# Tuning a minibinder against an exoribonuclease phosphorolytic domain-containing protein

The surface this binder covers has three parts: an exposed β-strand edge, the sheet face beside it, and a neighbouring helix that mixes hydrophobic and charged side chains. It belongs to an exoribonuclease phosphorolytic domain-containing protein, and the sequence here may be just one domain of it.

Target: MYNFPDYNITAAISLGIKHGDLLLDLNYAEDSTVDVDFNIVMNENMEFIEIQGTAEGDTFKKSQLVELLDLAEKGILDVINIQKKVLNL

Starting binder, 90 residues: GLDDVRVSGDVDEELAEEIVDVVRRRFGDRVIMEITFVEEGGRRLAIASLIDRDSRRRLFFSVNKNDFRRFQPTIDRRLDAFLSEIDRRR

Structure prediction before any mutation:
């Protein structure tokens, strides 16, 4: 068996809540106006590395966090697949 | 500078310089670095590939072009974790 280097693939994505709506892939303008601001980091095994969230305006409920994490997984999976394609993995 | 760094795709030189600076502050010449710029699925990404010259371990991470400043602390933490990993294996 040939020696392949170990590797780690990580992806980070920004999300938010604005007036109860979940937003994925915040741009700079959205980032400054959301009620709740989240950064999520996961690895290629879809395990969480970082969950960072801050209520900027209104607070959020557990149910909103769960929905946000589900959305984040979908976004991160897309980004990891792009990385694998580019890196020929 | 971008000397000794392979940069490809729809290159954003300013972002590439920022990524290189963050990596070089921690690793100097210890790692081989490549950066590929890609636009897919409505996302504009810089994909960084770091290979430790000694251990040959690899770290891949992505940065959305619009999010670099927002995610710089996260990138720092991932780089610190990688540095710790390759130091343990020396």
């Amino acid at each position: 068996m040939y020696n392949f280097p170990d590797y780690n693939i990580t992806a980070a994505i920004s999300l938010g809540i604005k007036h109860g709506d979940l937003l994925l892939d915040l741009n700079y303008a959205e980032d400054s106006t959301v009620d709740v601001d989240f950064n999520i980091v996961m690895n290629e095994n879809m395990e969480f590395i970082e969950i960072q969230g801050t209520a900027e305006g209104d607070t959020f409920k557990k149910s909103q966090l769960v929905e946000l994490l589900d959305l984040a997984e979908k976004g991160i999976l897309d980004v990891i697949n792009i990385q694998k394609k580019v890196l020929n993995l | 500078g971008l000397d000794d760094v392979r940069v490809s795709g729809d290159v954003d030189e300013e972002l590439a310089e920022e990524i290189v600076d963050v990596v070089r502050r921690r690793f100097g010449d210890r790692v081989i670095m490549e950066i590929t710029f890609v636009e897919e699925g409505g996302r504009r990404l810089a994909i960084a590939s770091l290979i430790d010259r000694d251990s040959r371990r690899r770290l891949f991470f992505s940065v959305n072009k619009n999010d670099f400043r927002r995610f710089q602390p996260t990138i720092d933490r991932r780089l610190d974790a990688f540095l710790s990993e390759i130091d343990r294996r020396r």

The binder's strand 4 pairs with the target strand around N8 and T10. Its strands 2 and 3 meet the target helix carrying I82 and V86, while its helix 2 lies across the sheet. All structures and outcomes below are computer predictions of binding, based on how a model rates the interface, with nothing measured. Each step mutates the template, meaning the best binder so far.

## Step 1: F60I

Binder F60, on strand 4, touches target Y7, I9, L87 and L89, and its backbone pairs with N8 and T10. With F60I, the design ranks about the same, so the template stays. Isoleucine loses L89 but keeps the rest, which suggests that a smaller hydrophobic side chain is enough here.

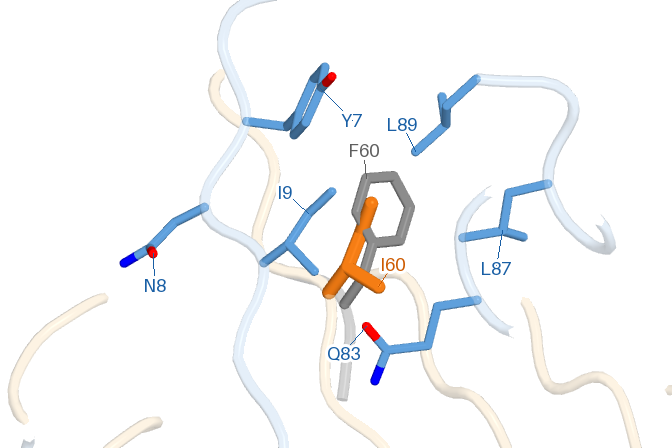
F60I, with the old side chain in gray, the new one in orange, and target residues including Y7, I9 and L87 in blue. Each close-up shows one of several predicted models, with close polar atoms joined by dashes; the text goes by what most predictions agree on, which may be fewer bonds.

## Step 2: R89I

R89I replaces an arginine in binder helix 2 that has no lasting contact with the target. The ranking hardly moves, and the mutation is dropped. Isoleucine also stays off the target, which probably explains the result, although binder R57 gains a hydrogen bond to the backbone of target P5.

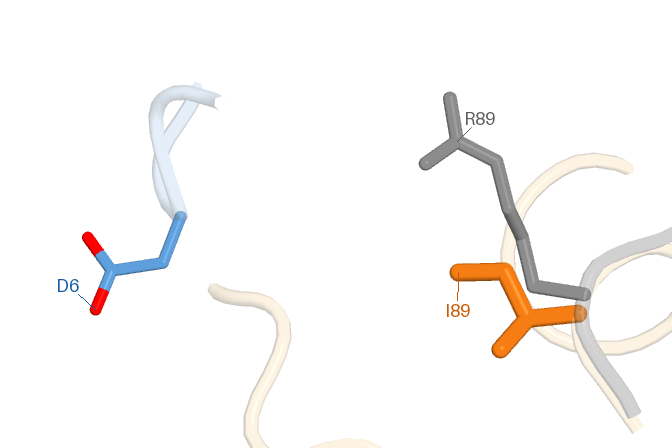
R89I, shown with target D6.

## Step 3: S62Q

On strand 4, binder S62 rests against target Q83. S62Q ranks level with the template and is not kept. Glutamine reaches target A11, V79 and Q83 and hydrogen-bonds to the A12 backbone. The cost of confining a long polar side chain may cancel what those contacts offer.

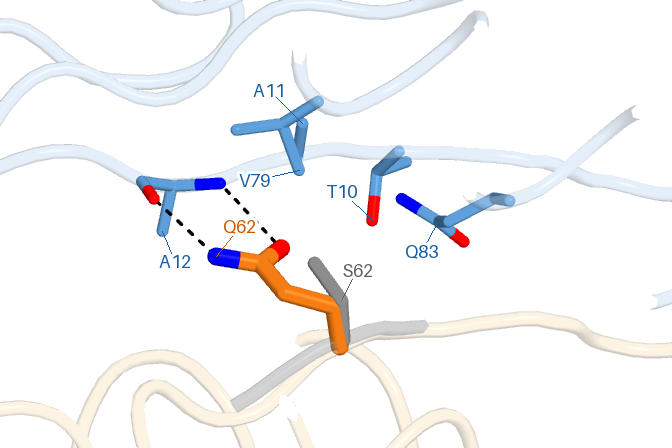
S62Q among target A11, A12, V79 and Q83.

## Step 4: L59F

L59F puts an aromatic ring on strand 4, where the leucine only grazes target N8. This design ranks better and becomes the template.

Phenylalanine sits against target N8, binder F61 now meets target T10, and binder S62 forms a backbone hydrogen bond with T10. The ring may help seat the strand so that its pairing extends. In helix 2, binder F71 trades target S14 for V41, and binder R77 loses its salt bridge to target E50.

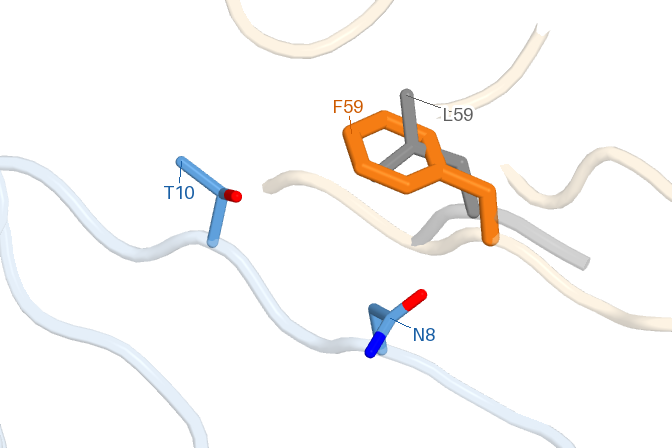
L59F beside target N8 and T10.

## Step 5: F71L and R78E

F71L and R78E both alter helix 2, where F71 covers target A12, I13, N39 and V41, and R78 leans on target I49. Together they rank about the same, and neither is carried forward.

Leucine retains only target N39, while glutamate still touches I49. Binder R70 loses its hydrogen bond to N39, and binder R77 regains the salt bridge with target E50. The thinner contact has no clear cost, though the mutations could be offsetting each other.

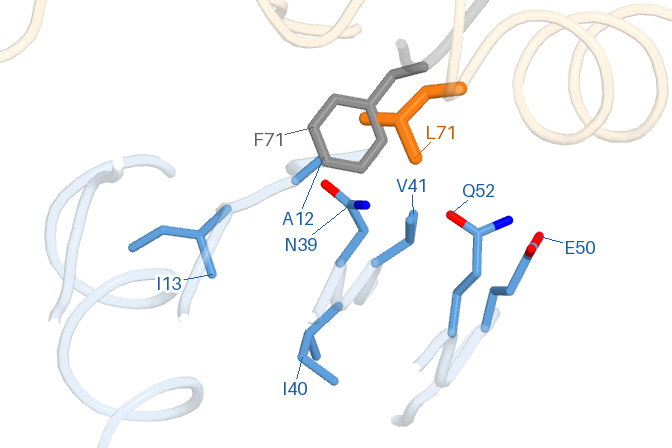
F71L facing the target sheet around A12, I13, N39 and V41.

## Step 6: F59L and R78L

F59L removes the strand 4 ring that contacts target N8, and R78L replaces the helix 2 arginine lying against target I49. The pair ranks far worse and is discarded.

Binder L59 scarcely reaches N8, and binder F61 loses target T10. The new L78 shifts to T10, and binder R77 bridges to target E50. Undoing step 4 plausibly explains part of the fall. R78L may add to it, but is not tested alone.

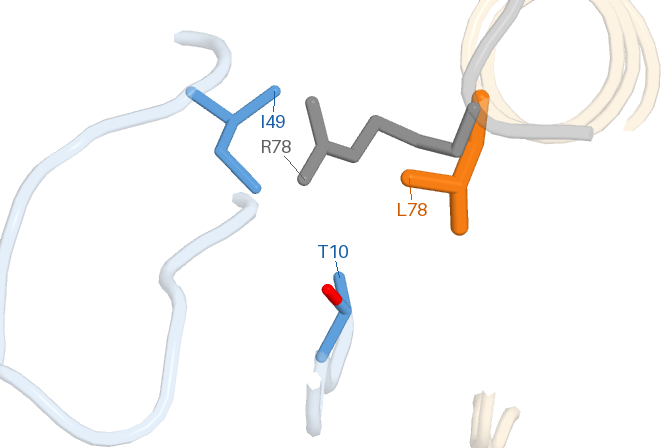
R78L with target T10 and I49.

## Step 7: R77P

Binder R77, within helix 2, makes only glancing contact with target E50 in this template. R77P ranks worse, so arginine stays.

Proline is just as marginal toward E50, but contacts shift elsewhere. Binder T36, R70 and F71 lose packing against target V86, N39 and A12 respectively, while binder D67, R78 and A81 gain some. Proline lacks a backbone amide hydrogen, so a distorted helix is the likely cause.

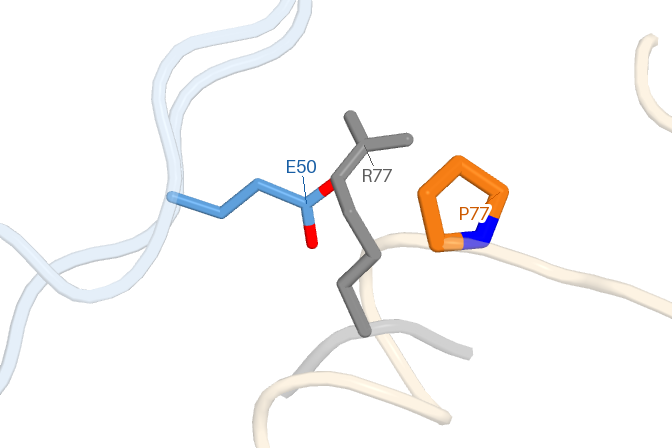
R77P near target E50, with the old binder laid onto the new pose.

## Step 8: G41N

G41N adds a side chain to the loop between binder strands 2 and 3, where glycine has no persistent target contact. The result is effectively a tie, leaving the template in place. Asparagine hydrogen-bonds to target D78, and binder R43 shifts its packing from target D25 to G75 and D78. A hydrogen bond at the rim probably gains little over one made with water.

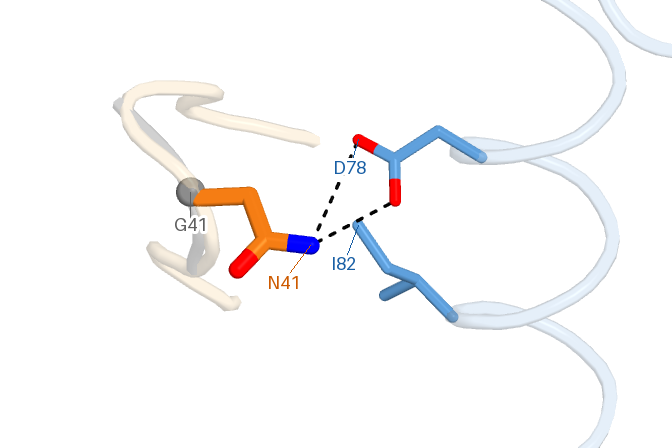
G41N near target D78 and I82.

## Step 9: V38I

Binder V38, on strand 2, touches target V86, and V38I enlarges it by one carbon. The design ranks no better or worse, and valine is retained. Isoleucine reaches target I82 as well as V86. Other binder residues already cover I82, so the addition may be redundant.

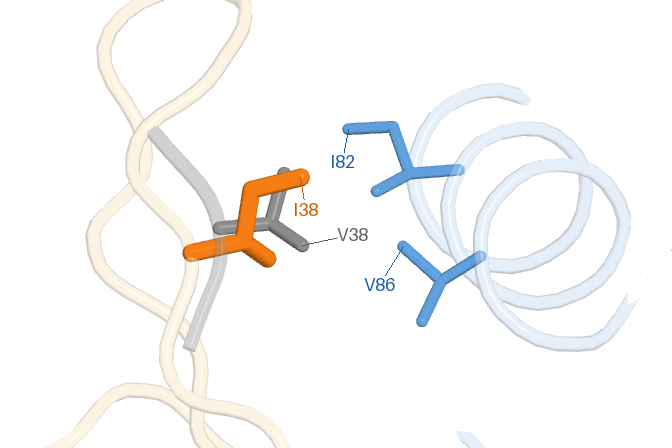
V38I against target I82 and V86.

## Step 10: E85Q

E85Q neutralizes a helix 2 glutamate that just brushes target N8 in this template. The ranking is essentially unchanged, and so is the choice of template. Glutamine makes the same faint contact, suggesting that charge matters little here.

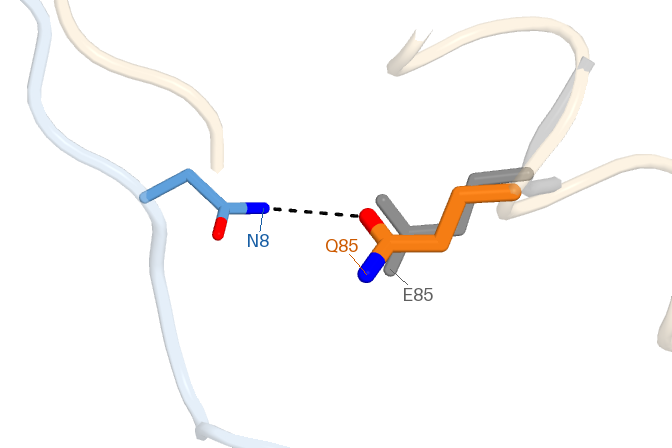
E85Q beside target N8.

## Step 11: I47L and F71Y

I47L changes a strand 3 residue touching target Q83, V86 and L87, while F71Y adds a hydroxyl to the helix 2 ring over target A12, I13, N39 and V41. The combination ranks worse and is set aside.

Leucine loses L87, and binder S62 loses a hydrogen bond to Q83. Tyrosine hydrogen-bonds to target S14, N39 and the I13 backbone. Poorer hydrophobic fit or the cost of burying a hydroxyl could be responsible, and this step cannot separate them.

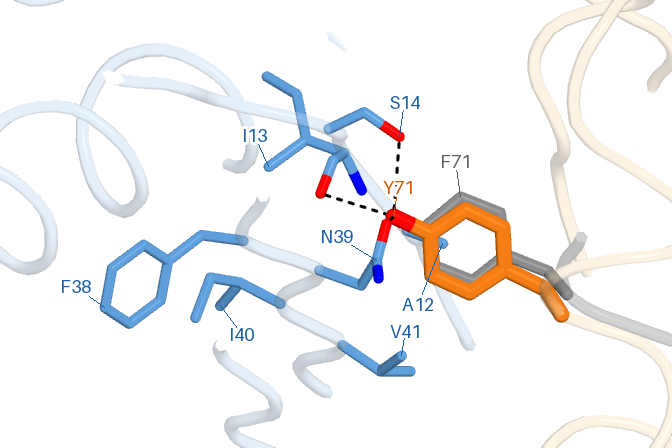
F71Y among target residues including A12, I13, S14 and N39.

## Step 12: S62G

Binder S62 pairs its strand 4 backbone with target T10 and also touches and hydrogen-bonds to target Q83. S62G removes its side chain. The design ranks better, making it the new template.

Glycine pairs with both T10 and A12 of the target, and its backbone hydrogen-bonds to Q83. Binder I47 also gains target I82. Having no side chain probably lets the strands approach and pair further, where the bulkier glutamine of step 3 brings no benefit.

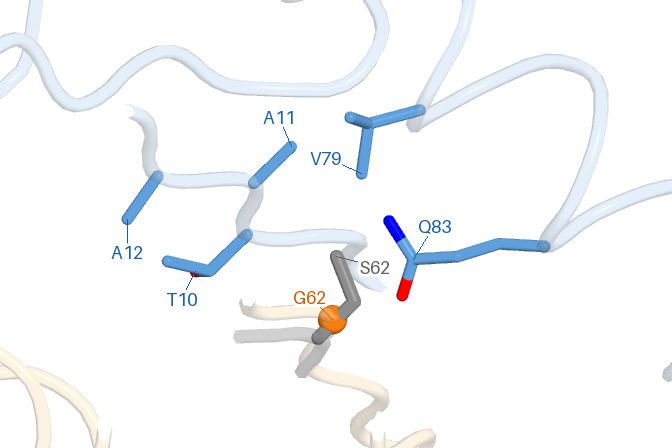
S62G alongside target T10, A11, A12 and Q83.

## Step 13: L45Y

On strand 3, binder L45 nestles against target V79 and I82. With L45Y the design ranks worse, and leucine remains.

Tyrosine keeps I82 and hydrogen-bonds to target D25, but gives up V79. Binder R43 loses its salt bridge to target D78, and binder D67 ends up near the like-charged D25. The larger, more polar ring appears to disturb both a hydrophobic patch and the charges around it.

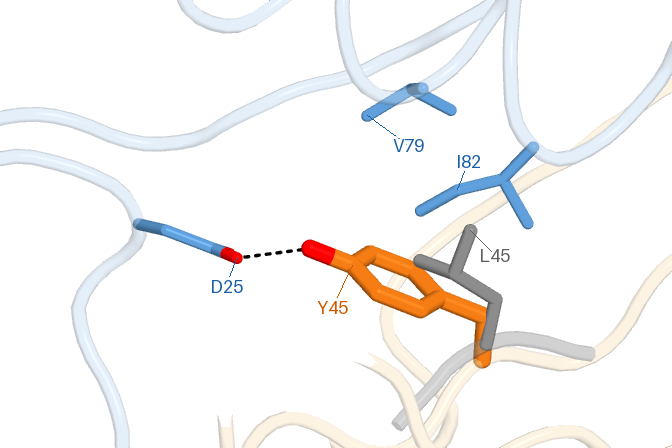
L45Y with target D25, V79 and I82.

## Step 14: E85N

In the current template, binder E85 on helix 2 hydrogen-bonds to target N8. E85N, shorter and neutral, ranks about equal and is not adopted. Asparagine touches target F4 instead, and binder I47 loses target I82. As in step 10, the glutamate seems dispensable.

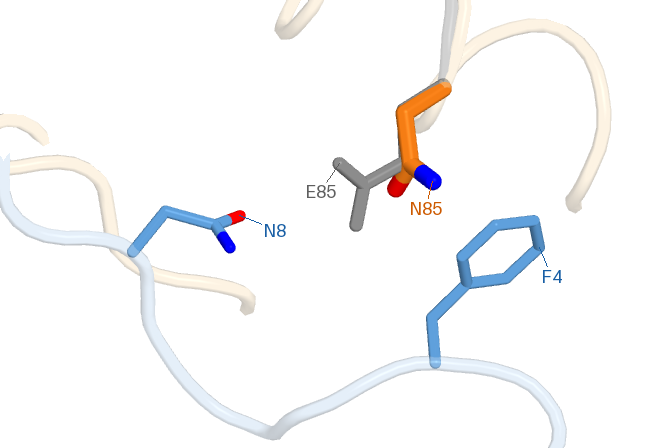
E85N with target F4 and N8.

## Step 15: N64H

N64H introduces an imidazole ring on strand 4, where asparagine lightly skims target A12. It ranks far worse, and the template holds.

Histidine makes only faint contact with target D25 and V79. Binder V38 loses target V86, and the salt bridges from binder E40 and R43 to target K85 and D78 disappear. A rigid ring may fit poorly here and nudge the binder's sheet off the target helix.

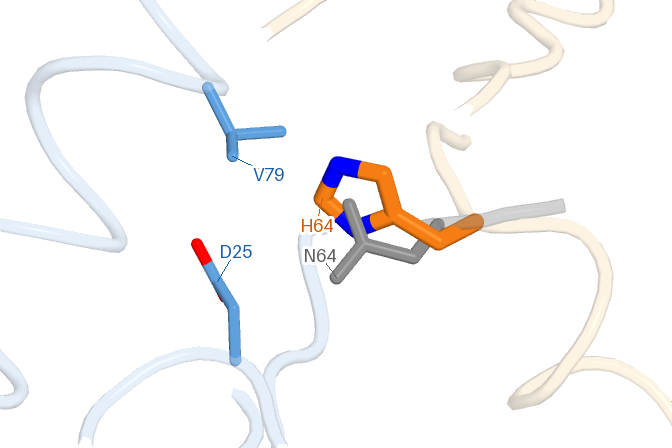
N64H near target D25 and V79.

## Step 16: E40Q

Binder E40, on strand 2, lies against target I82 and forms a salt bridge with target K85. E40Q leaves the ranking much as it is and is not kept. Glutamine preserves the I82 contact without the salt bridge, so that charge pair probably contributes little by itself.

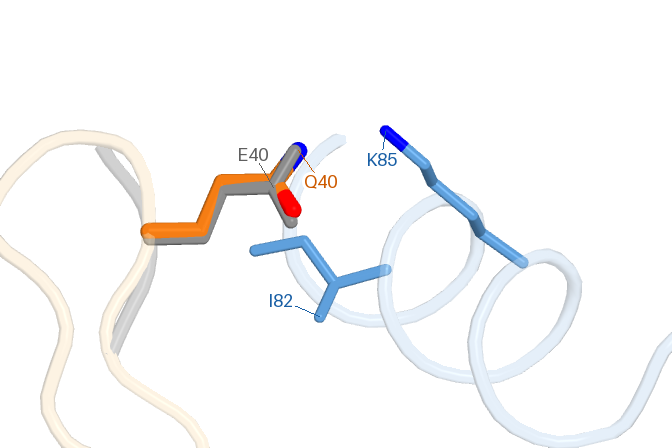
E40Q beside target I82 and K85.

## Step 17: F60I and N64Q

F60I and N64Q both fall on strand 4, where F60 contacts target Y7, I9, L87 and L89, and N64 hardly reaches target A12. The pair ranks better, and both enter the template.

Isoleucine keeps the backbone pairing and target I9 and L87, while glutamine touches and hydrogen-bonds to target D25. Binder S49 takes over L87 from binder I47, binder F59 gains target T10, and binder G62 loses its bond to target Q83.

Since F60I alone is neutral in step 1, N64Q is the likelier contributor, perhaps because flexible glutamine reaches D25 in a way that asparagine and histidine do not. Step 1 uses a different template, however, so a joint effect remains possible.

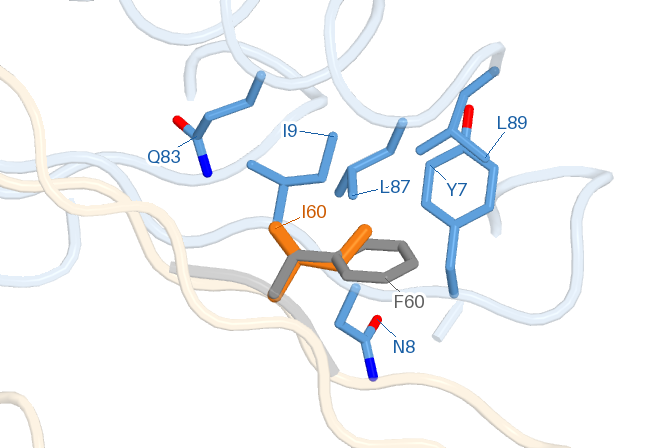
F60I among target residues including Y7, I9, L87 and L89.

## Step 18: G41N

G41N is now tried on the updated template, whose loop glycine still has no stable target contact. Again it ranks about the same, and glycine stays. Asparagine touches and hydrogen-bonds to target D78 as in step 8, supporting the idea that this contact is worth little.

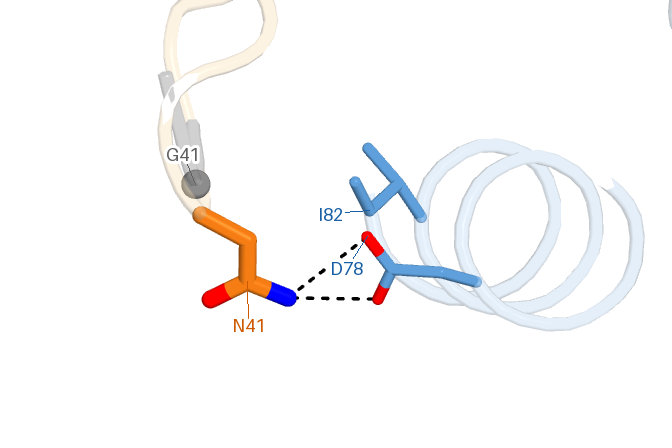
G41N with target D78 and I82.

## Step 19: R56G

R56G strips the side chain from a strand 4 arginine in marginal contact with target D6. The ranking shows no real change, so the template is retained. Glycine is similarly peripheral, and the arginine probably does little at this interface.

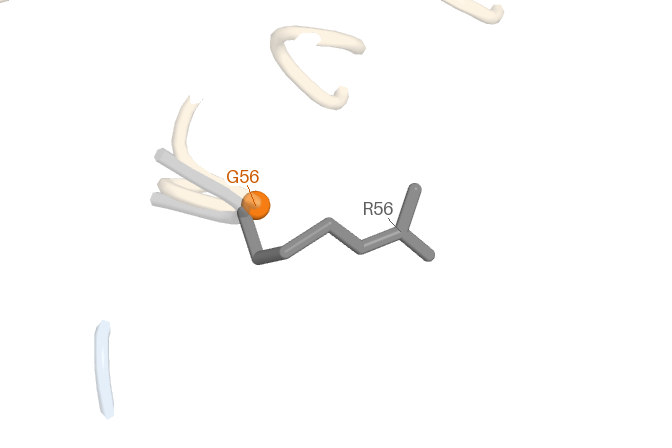
R56G, with no target residue close enough to be drawn.

## The final design and what this target wants

The best design is the step 17 template, carrying L59F, F60I, S62G and N64Q. It ranks far better than the start, and its interface is predicted with confidence.

Final binder: GLDDVRVSGDVDEELAEEIVDVVRRRFGDRVIMEITFVEEGGRRLAIASLIDRDSRRRFIFGVQKNDFRRFQPTIDRRLDAFLSEIDRRR

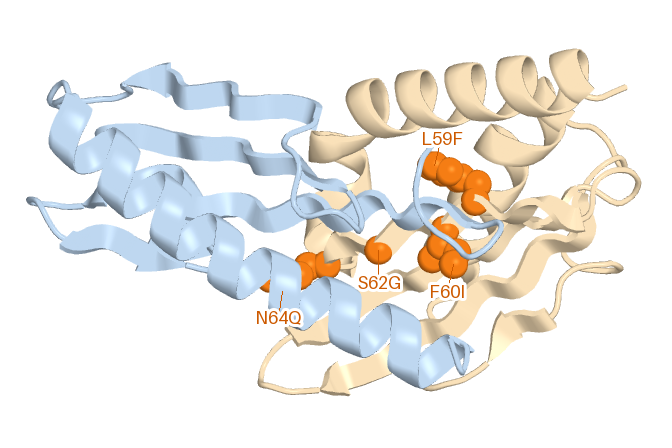
The final complex, with the target in pale blue, the binder in pale orange, and side chains that differ from the start as orange spheres.

Above all, the predictions favor a well-seated strand 4, where every retained mutation lies. The backbones of binder R58, I60 and G62 pair along the target from D6 to A12. The preferred side chains are an aromatic ring at 59, a hydrophobic group at 60, none at 62 and, probably, a flexible amide at 64 that reaches target D25.

Against the target helix, the predictions favor aliphatic residues at binder 38, 45 and 47, covering target V79, I82 and V86, with binder R43 bridging to target D25 and D78. On the sheet, binder R70 pairs with target D31 and D37, binder F71 covers the patch around target A12 and V41, and binder T74 hydrogen-bonds to target E50. Binder R43, R70 and T74 are never mutated, so their importance rests on modelled contacts alone.

The predictions argue against proline at binder 77, histidine at 64 and tyrosine at 45, as well as the pairs I47L with F71Y and F59L with R78L. Changes tried at 40, 41, 56, 85 and 89 make little difference. Extra side-chain hydrogen bonds are an unreliable route to better predicted binding here, and the clearest gains come with longer backbone pairing.